The starting design is a nanobody (VHH) of 112 residues, modelled against a mostly helical patch of an ATPase from Cytophagales. The target sequence may be just one domain of that protein.

Target: MENTYPTIVAAVTGIISKNKGVKRSAILVKDNLKELGLDQLDVVDLILAVEKKYHITIPDEVPVETVTDLARFVYTHAAA

Starting binder: EVQLVESGGGLVQAGGSLRLSCVASGIIVREQRMAWYRQPPGNERDWVATIVGDEIVYADSVKGRFTVSRDNAKNTLYLQMNSLEPEDTATYYCWDFFNKIWGQGTLVTVSS

Co-folded model of the target and the binder:
Amino acid sequence: MENTYPTIVAAVTGIISKNKGVKRSAILVKDNLKELGLDQLDVVDLILAVEKKYHITIPDEVPVETVTDLARFVYTHAAA
Amino acid sequence: EVQLVESGGGLVQAGGSLRLSCVASGIIVREQRMAWYRQPPGNERDWVATIVGDEIVYADSVKGRFTVSRDNAKNTLYLQMNSLEPEDTATYYCWDFFNKIWGQGTLVTVSS
């Protein structure tokens, strides 16, 4: 599967929208996970779902504050 | 280095149309999550529209009047603005989420 940056953004957005009930339009605009209403547990759950989907490990020291942070990490670390 | 340069702004009568351009260098527009924002005089920047892949979302205030598009050959993001109203008067900016970079802006003035 091709892991282009737009497809990764779409996947992360989809996970947030389906699991937390946040509108896709809000996610595509705000980017910041706290501003979207995600608490610490929500962010951990999001990271775990992304790790499972892309078969990667996101180290604890990697800051994940935005959809962009997460999508960038996936883009640079997932197999092409 | 990443640069975004907006153009196409100007003075237009209410009900008129303008097309804004955001020419990018250092990135490939098709591969980015990008947005248009606008800053009305004396106010904060307001979100106008976001494009990523084939998905485009619009602010309610511009939905049906504004259209975002790309020209991959020119590496350019466009904002087609129709049925302009005085409330659309603002400096318009393009934004790249990945690199966190703004363009310089282009002024649109809509007269009644």

All structures and binding outcomes here are computed, not measured. Residues are numbered sequentially along each chain, without an antibody scheme.

In the binder's CDR1 loop, R33 forms a salt bridge with target D31, hydrogen-bonds to the backbone of target I27 and L28, and leans on L28. In CDR2, V52 sits against target P6, V9 and L28, E55 pairs with target R24 and touches L28, and V57 meets target S25 and L28. Framework residue W47 covers target V29. In CDR3, F97 lies against target D31, while F98 rests on target Y5 and R72 and makes a backbone hydrogen bond to R72.

Each trial mutates the best binder so far, called the parent sequence.

## Trial 1: F98H

Problem: What is the verdict on F98H, in CDR3?

Solution: It is predicted to be detrimental. Phenylalanine lies against target Y5 and R72, but the histidine variant cannot be placed reliably. A smaller, more polar ring may suit that surface less well.

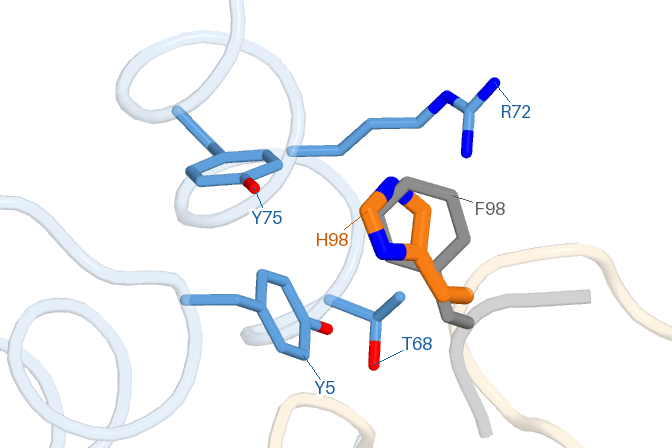
F98H near target Y5, T68, R72 and Y75, with the old side chain gray, the new one orange and target residues blue. Only one of the repeated predictions is pictured each time, with dashes for its possible hydrogen bonds; the text counts only contacts that most of the models share.

## Trial 2: F98Y

Problem: True or false: F98Y would outperform the parent sequence.

Solution: True, it is predicted to bind better. Tyrosine keeps the contacts with target Y5 and R72. Elsewhere, binder R33 gains a hydrogen bond to target T68, while giving up its bond to the I27 backbone and its packing against L28. The added hydroxyl has no evident partner, so the contacts do not fully explain the gain. F98Y joins the parent sequence.

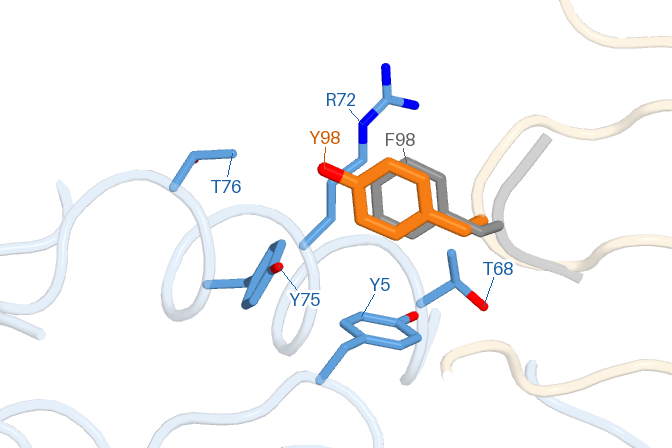
F98Y beside target Y5, T68, R72, Y75 and T76.

## Trial 3: E31Y+V52T

Problem: Suppose E31Y+V52T were introduced into CDR1 and CDR2. What would happen to binding?

Solution: It is predicted to weaken sharply. In the parent sequence, binder E31 only grazes target Y5 and P6, while V52 nestles against target P6, V9 and L28. The variant has no dependable binding position. Threonine may bring an unwelcome hydroxyl to a hydrophobic patch, but either mutation could be responsible.

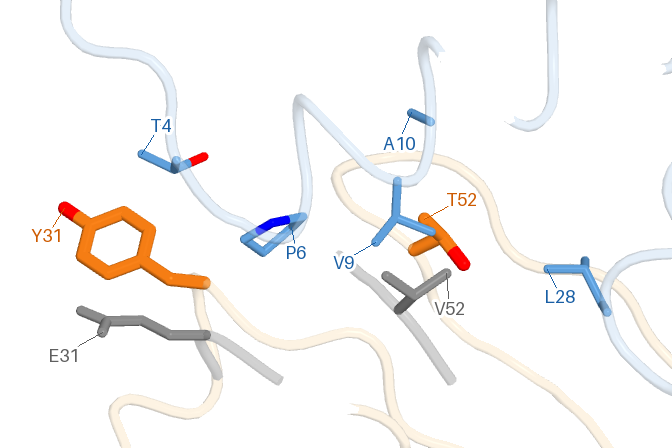
E31Y+V52T with target T4, P6, V9, A10 and L28.

## Trial 4: F97L+Y98N

Problem: What is the expected outcome of F97L+Y98N, both in CDR3?

Solution: Binding is expected to be impaired. Leucine keeps the contact with target D31 and adds T68. Asparagine touches and hydrogen-bonds to target Y5 and retains the backbone bond to R72, but no longer lies against that arginine. The new contacts apparently cannot make up for the missing aromatic rings.

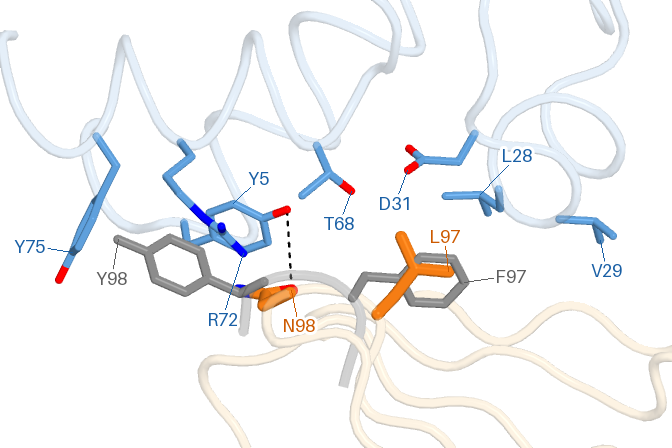
F97L+Y98N among target residues including Y5, D31, T68 and R72.

## Trial 5: Y98F+K100Q

Problem: What is the verdict on Y98F+K100Q, in CDR3?

Solution: The pair is predicted to be detrimental. Phenylalanine keeps tyrosine's contacts and also reaches target Y75. Binder K100 brushes target D69, whereas glutamine makes no lasting contact. Losing the hydroxyl, or a positive charge near an aspartate, could account for the decline.

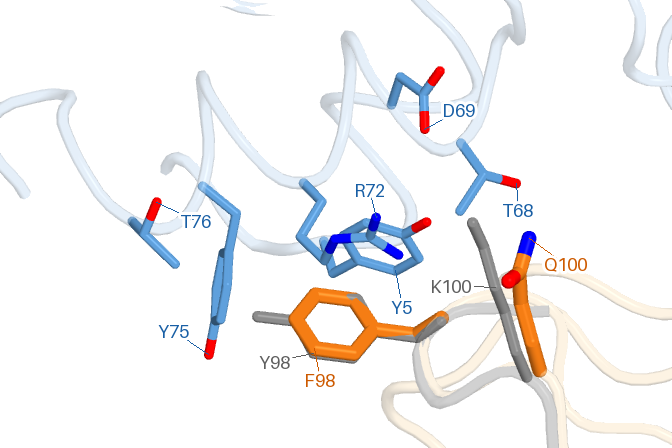
Y98F+K100Q with target residues including Y5, D69, R72 and Y75.

## Trial 6: Y98E

Problem: True or false: Y98E would bind better than the parent sequence.

Solution: False, it is predicted to underperform. Glutamate forms a salt bridge with target R72, but the packing against Y5 and R72 disappears, along with the backbone hydrogen bond. Pairing charges seems to be worth less here than laying a ring against the arginine.

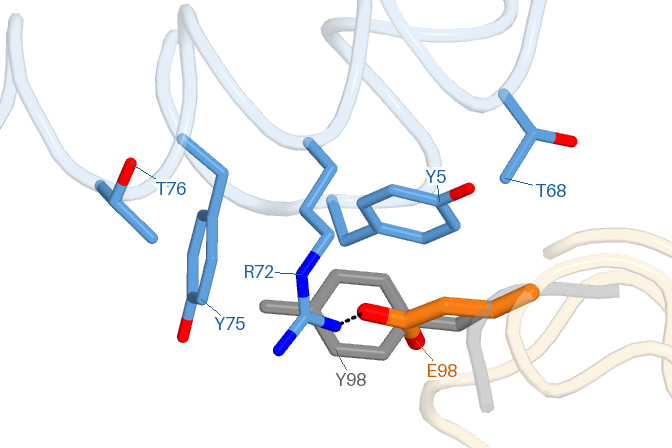
Y98E beside target Y5, T68, R72, Y75 and T76.

## Trial 7: Y98I+K100M

Problem: Suppose the binder carried Y98I+K100M. How would binding change?

Solution: It is expected to weaken greatly. The pair removes the ring that meets target Y5 and R72 and the charge near target D69, and no trustworthy arrangement emerges. Branched isoleucine may be a poor substitute for a flat ring, though its effect cannot be separated from methionine's.

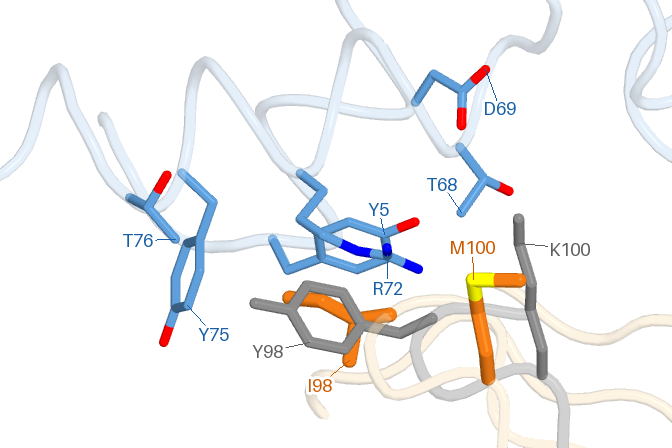
Y98I+K100M with target residues including Y5, D69 and R72.

## Trial 8: Q32Y+R33L

Problem: How should Q32Y+R33L, in CDR1, compare with the parent sequence?

Solution: Predicted binding is severely impaired. Binder Q32 only skims target Y5, but R33 bonds to target D31, T68 and the L28 backbone. A leucine side chain can make none of those polar interactions, which may be why the variant's placement is uncertain.

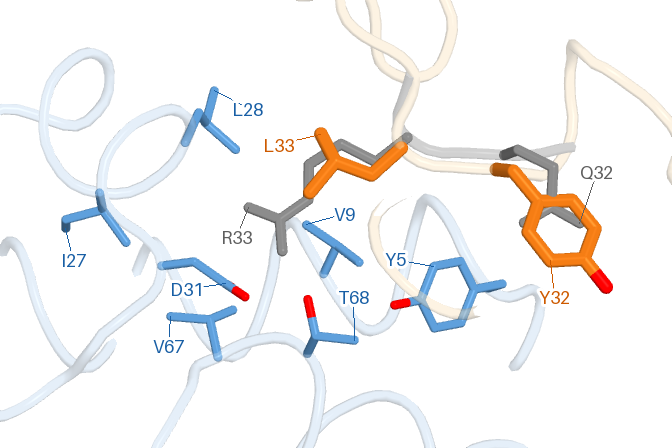
Q32Y+R33L laid onto the parent sequence's pose, near target residues including Y5, L28, D31 and T68.

## Trial 9: T50A

Problem: What is the verdict on T50A, in CDR2?

Solution: It is predicted to be neutral. Threonine and alanine both sit at the fringe of target L28 and V29, so there is probably little to lose by trimming the side chain. The parent sequence keeps T50.

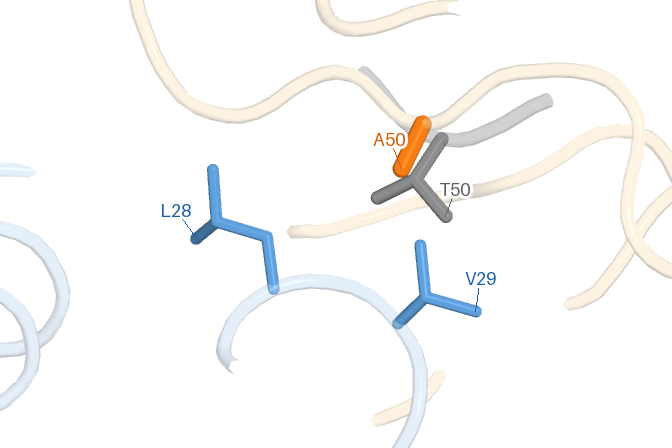
T50A beside target L28 and V29.

## Trial 10: R30S+Y98F

Problem: True or false: R30S+Y98F would outperform the parent sequence.

Solution: False, its computed binding is weaker. Binder position 30, in CDR1, hardly reaches target P6 with either side chain, and F98 preserves the contacts with target Y5 and R72. The contacts do not explain the drop, although it agrees with the preference for tyrosine in trial 2.

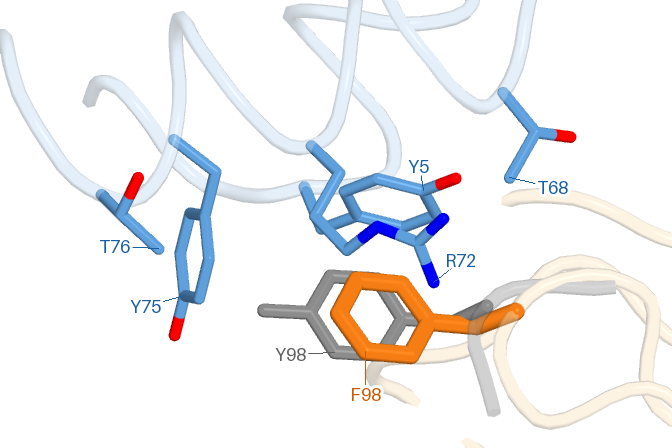
The Y98F mutation beside target Y5, T68, R72, Y75 and T76.

## Trial 11: R33L

Problem: Suppose R33L were introduced alone. What would happen?

Solution: Binding is predicted to weaken sharply. Without arginine's salt bridge to target D31 and its hydrogen bonds to T68 and the L28 backbone, the binder finds no convincing fit. R33L is thus enough for a large loss without Q32Y, suggesting that this polar network anchors the interface.

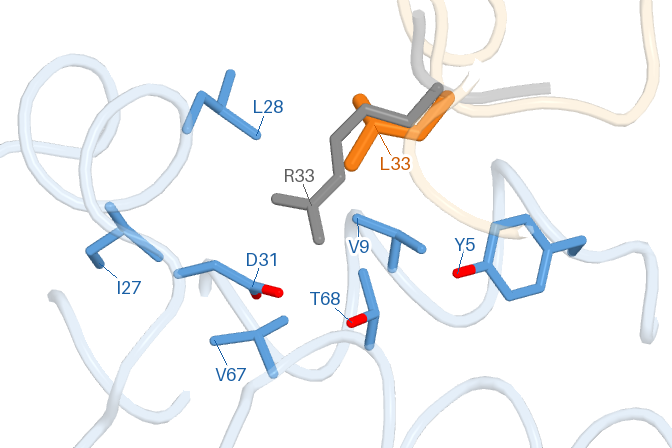
R33L among target residues including V9, L28, D31 and T68.

## Trial 12: R30L

Problem: What is the expected outcome of R30L?

Solution: Predicted binding is comparable to that of the parent sequence, which keeps R30. Arginine and leucine each make only glancing contact with target P6. The swap that is so costly at binder position 33 matters little here, presumably because this arginine has no bonding partner on the target.

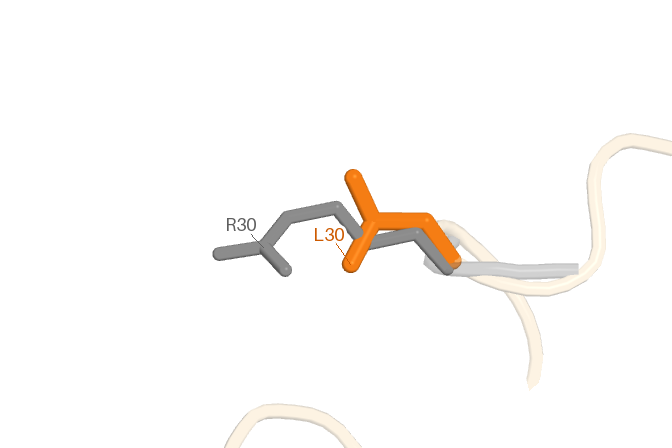
R30L, with no target residue close enough to be drawn.

## Trial 13: F97Y

Problem: What is the verdict on F97Y, in CDR3?

Solution: It is predicted to be beneficial. The ring still lies against target D31, and the residue now hydrogen-bonds to the backbone of target V29. Binder V57 also gains contact with V29. The hydroxyl plausibly adds a polar attachment without sacrificing the ring's fit. F97Y is carried forward.

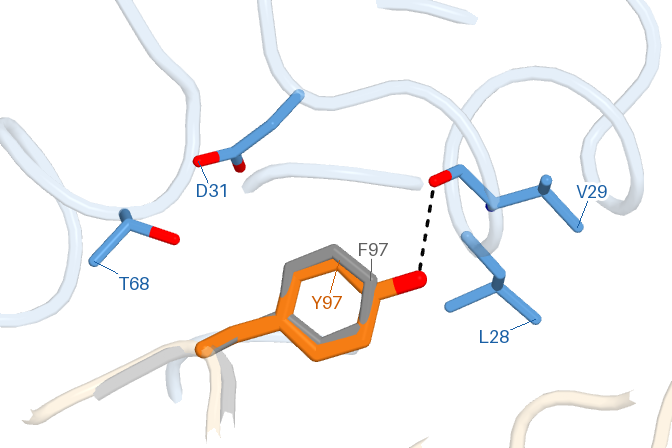
F97Y beside target L28, V29, D31 and T68.

## Trial 14: Y97K

Problem: True or false: Y97K would improve on the parent sequence.

Solution: False, it is predicted to underperform by a wide margin. Lysine could in principle pair with target D31, but the variant cannot be positioned with confidence. A flexible, charged chain probably replaces neither the ring against D31 nor the bond to the target's V29 backbone.

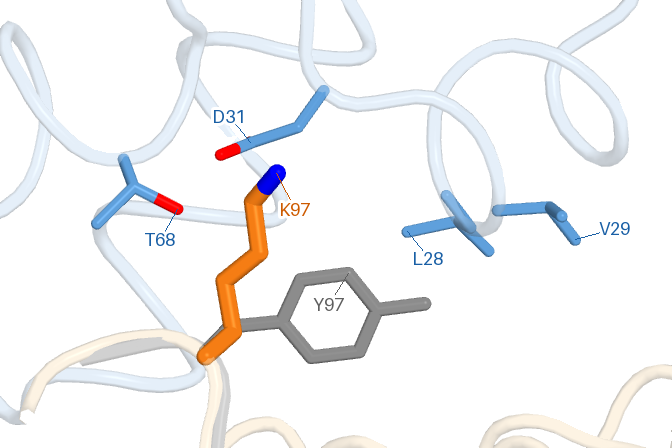
Y97K laid onto the parent sequence's pose, with target L28, V29, D31 and T68.

## Trial 15: V52L+G53L

Problem: Suppose V52L+G53L were introduced into CDR2. What would happen to binding?

Solution: It is predicted to improve. L52 keeps valine's contacts with target P6, V9 and L28 and extends to A10. L53 settles against target P6, which glycine scarcely reaches. Binder R33 also gains packing against target V9, as does binder E55 against target R24. The larger side chains probably cover this hydrophobic patch more fully, though neither can be credited alone. Both enter the parent sequence.

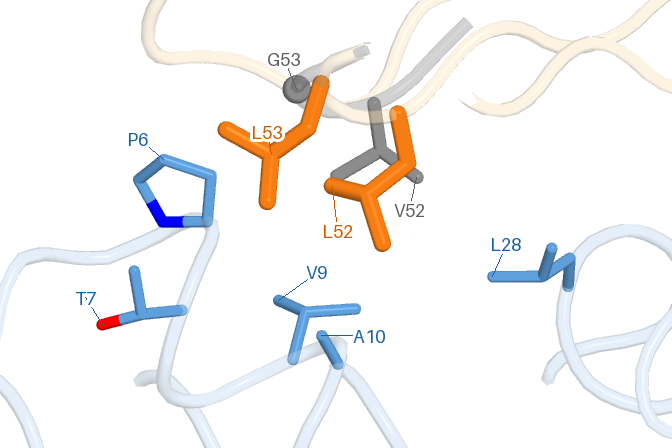
V52L+G53L with target P6, T7, V9, A10 and L28.

## Trial 16: Y97S

Problem: How should Y97S compare with the parent sequence?

Solution: Binding is expected to be impaired. Serine loses the bond to the target's V29 backbone and the contact with D31, and only grazes Y5 and T68. Binder R33 and V57 also lose their packing against target V9 and V29, respectively. Serine has a hydroxyl, but seems too short to put it where tyrosine does.

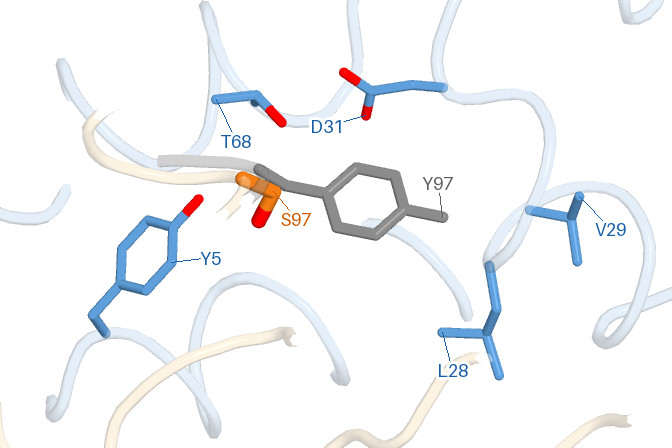
Y97S beside target Y5, L28, V29, D31 and T68.

## Trial 17: Y98F

Problem: What is the verdict on Y98F alone?

Solution: It is predicted to be detrimental, so the parent sequence keeps Y98. Phenylalanine retains the packing against target Y5 and R72 and the backbone bond to R72. This isolates the hydroxyl as useful, although the contacts do not reveal why.

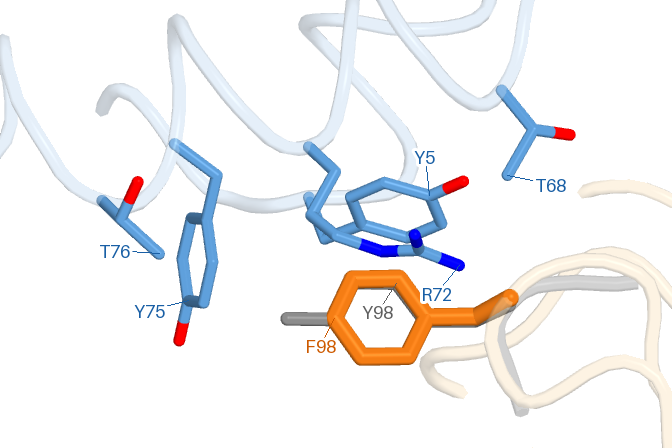
Y98F near target Y5, T68, R72, Y75 and T76.

## What this target wants

The best design carries V52L+G53L+F97Y+F98Y. It is predicted to bind far better than the starting design, and its interface is modelled with confidence.

Final binder: EVQLVESGGGLVQAGGSLRLSCVASGIIVREQRMAWYRQPPGNERDWVATILLDEIVYADSVKGRFTVSRDNAKNTLYLQMNSLEPEDTATYYCWDYYNKIWGQGTLVTVSS

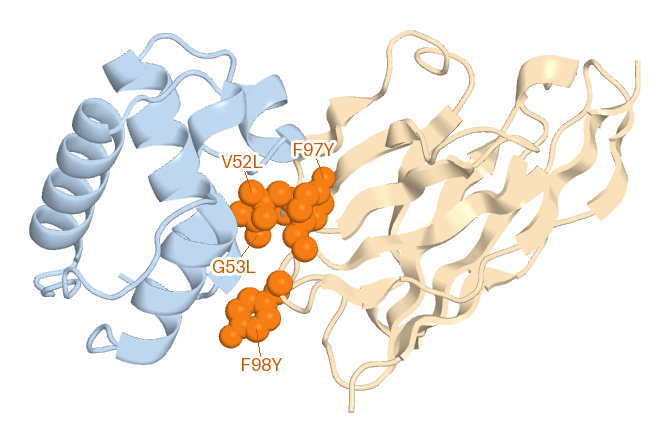
The final complex, with the target pale blue, the binder pale orange and the side chains that differ from the start as orange spheres.

The predictions favor arginine at binder position 33, where it links target D31, T68 and the L28 backbone. In CDR3 they favor tyrosine over phenylalanine at both 97 and 98. Binder Y97 rests on target D31 and bonds to the V29 backbone, while binder Y98 lies against target Y5 and R72.

In CDR2, they favor leucines at 52 and 53, tested only as a pair, over the hydrophobic patch formed by target P6, V9, A10 and L28. Binder W47 and V57 against target V29, and binder E55 paired with target R24, round out the modelled interface, though no trial tests them. Binder positions 30 and 50 appear tolerant of the single mutations tried.

The predictions argue against replacing binder R33 with a hydrophobic residue such as leucine, and against trading either tyrosine for a small, aliphatic or charged side chain, even when the target offers an opposite charge nearby.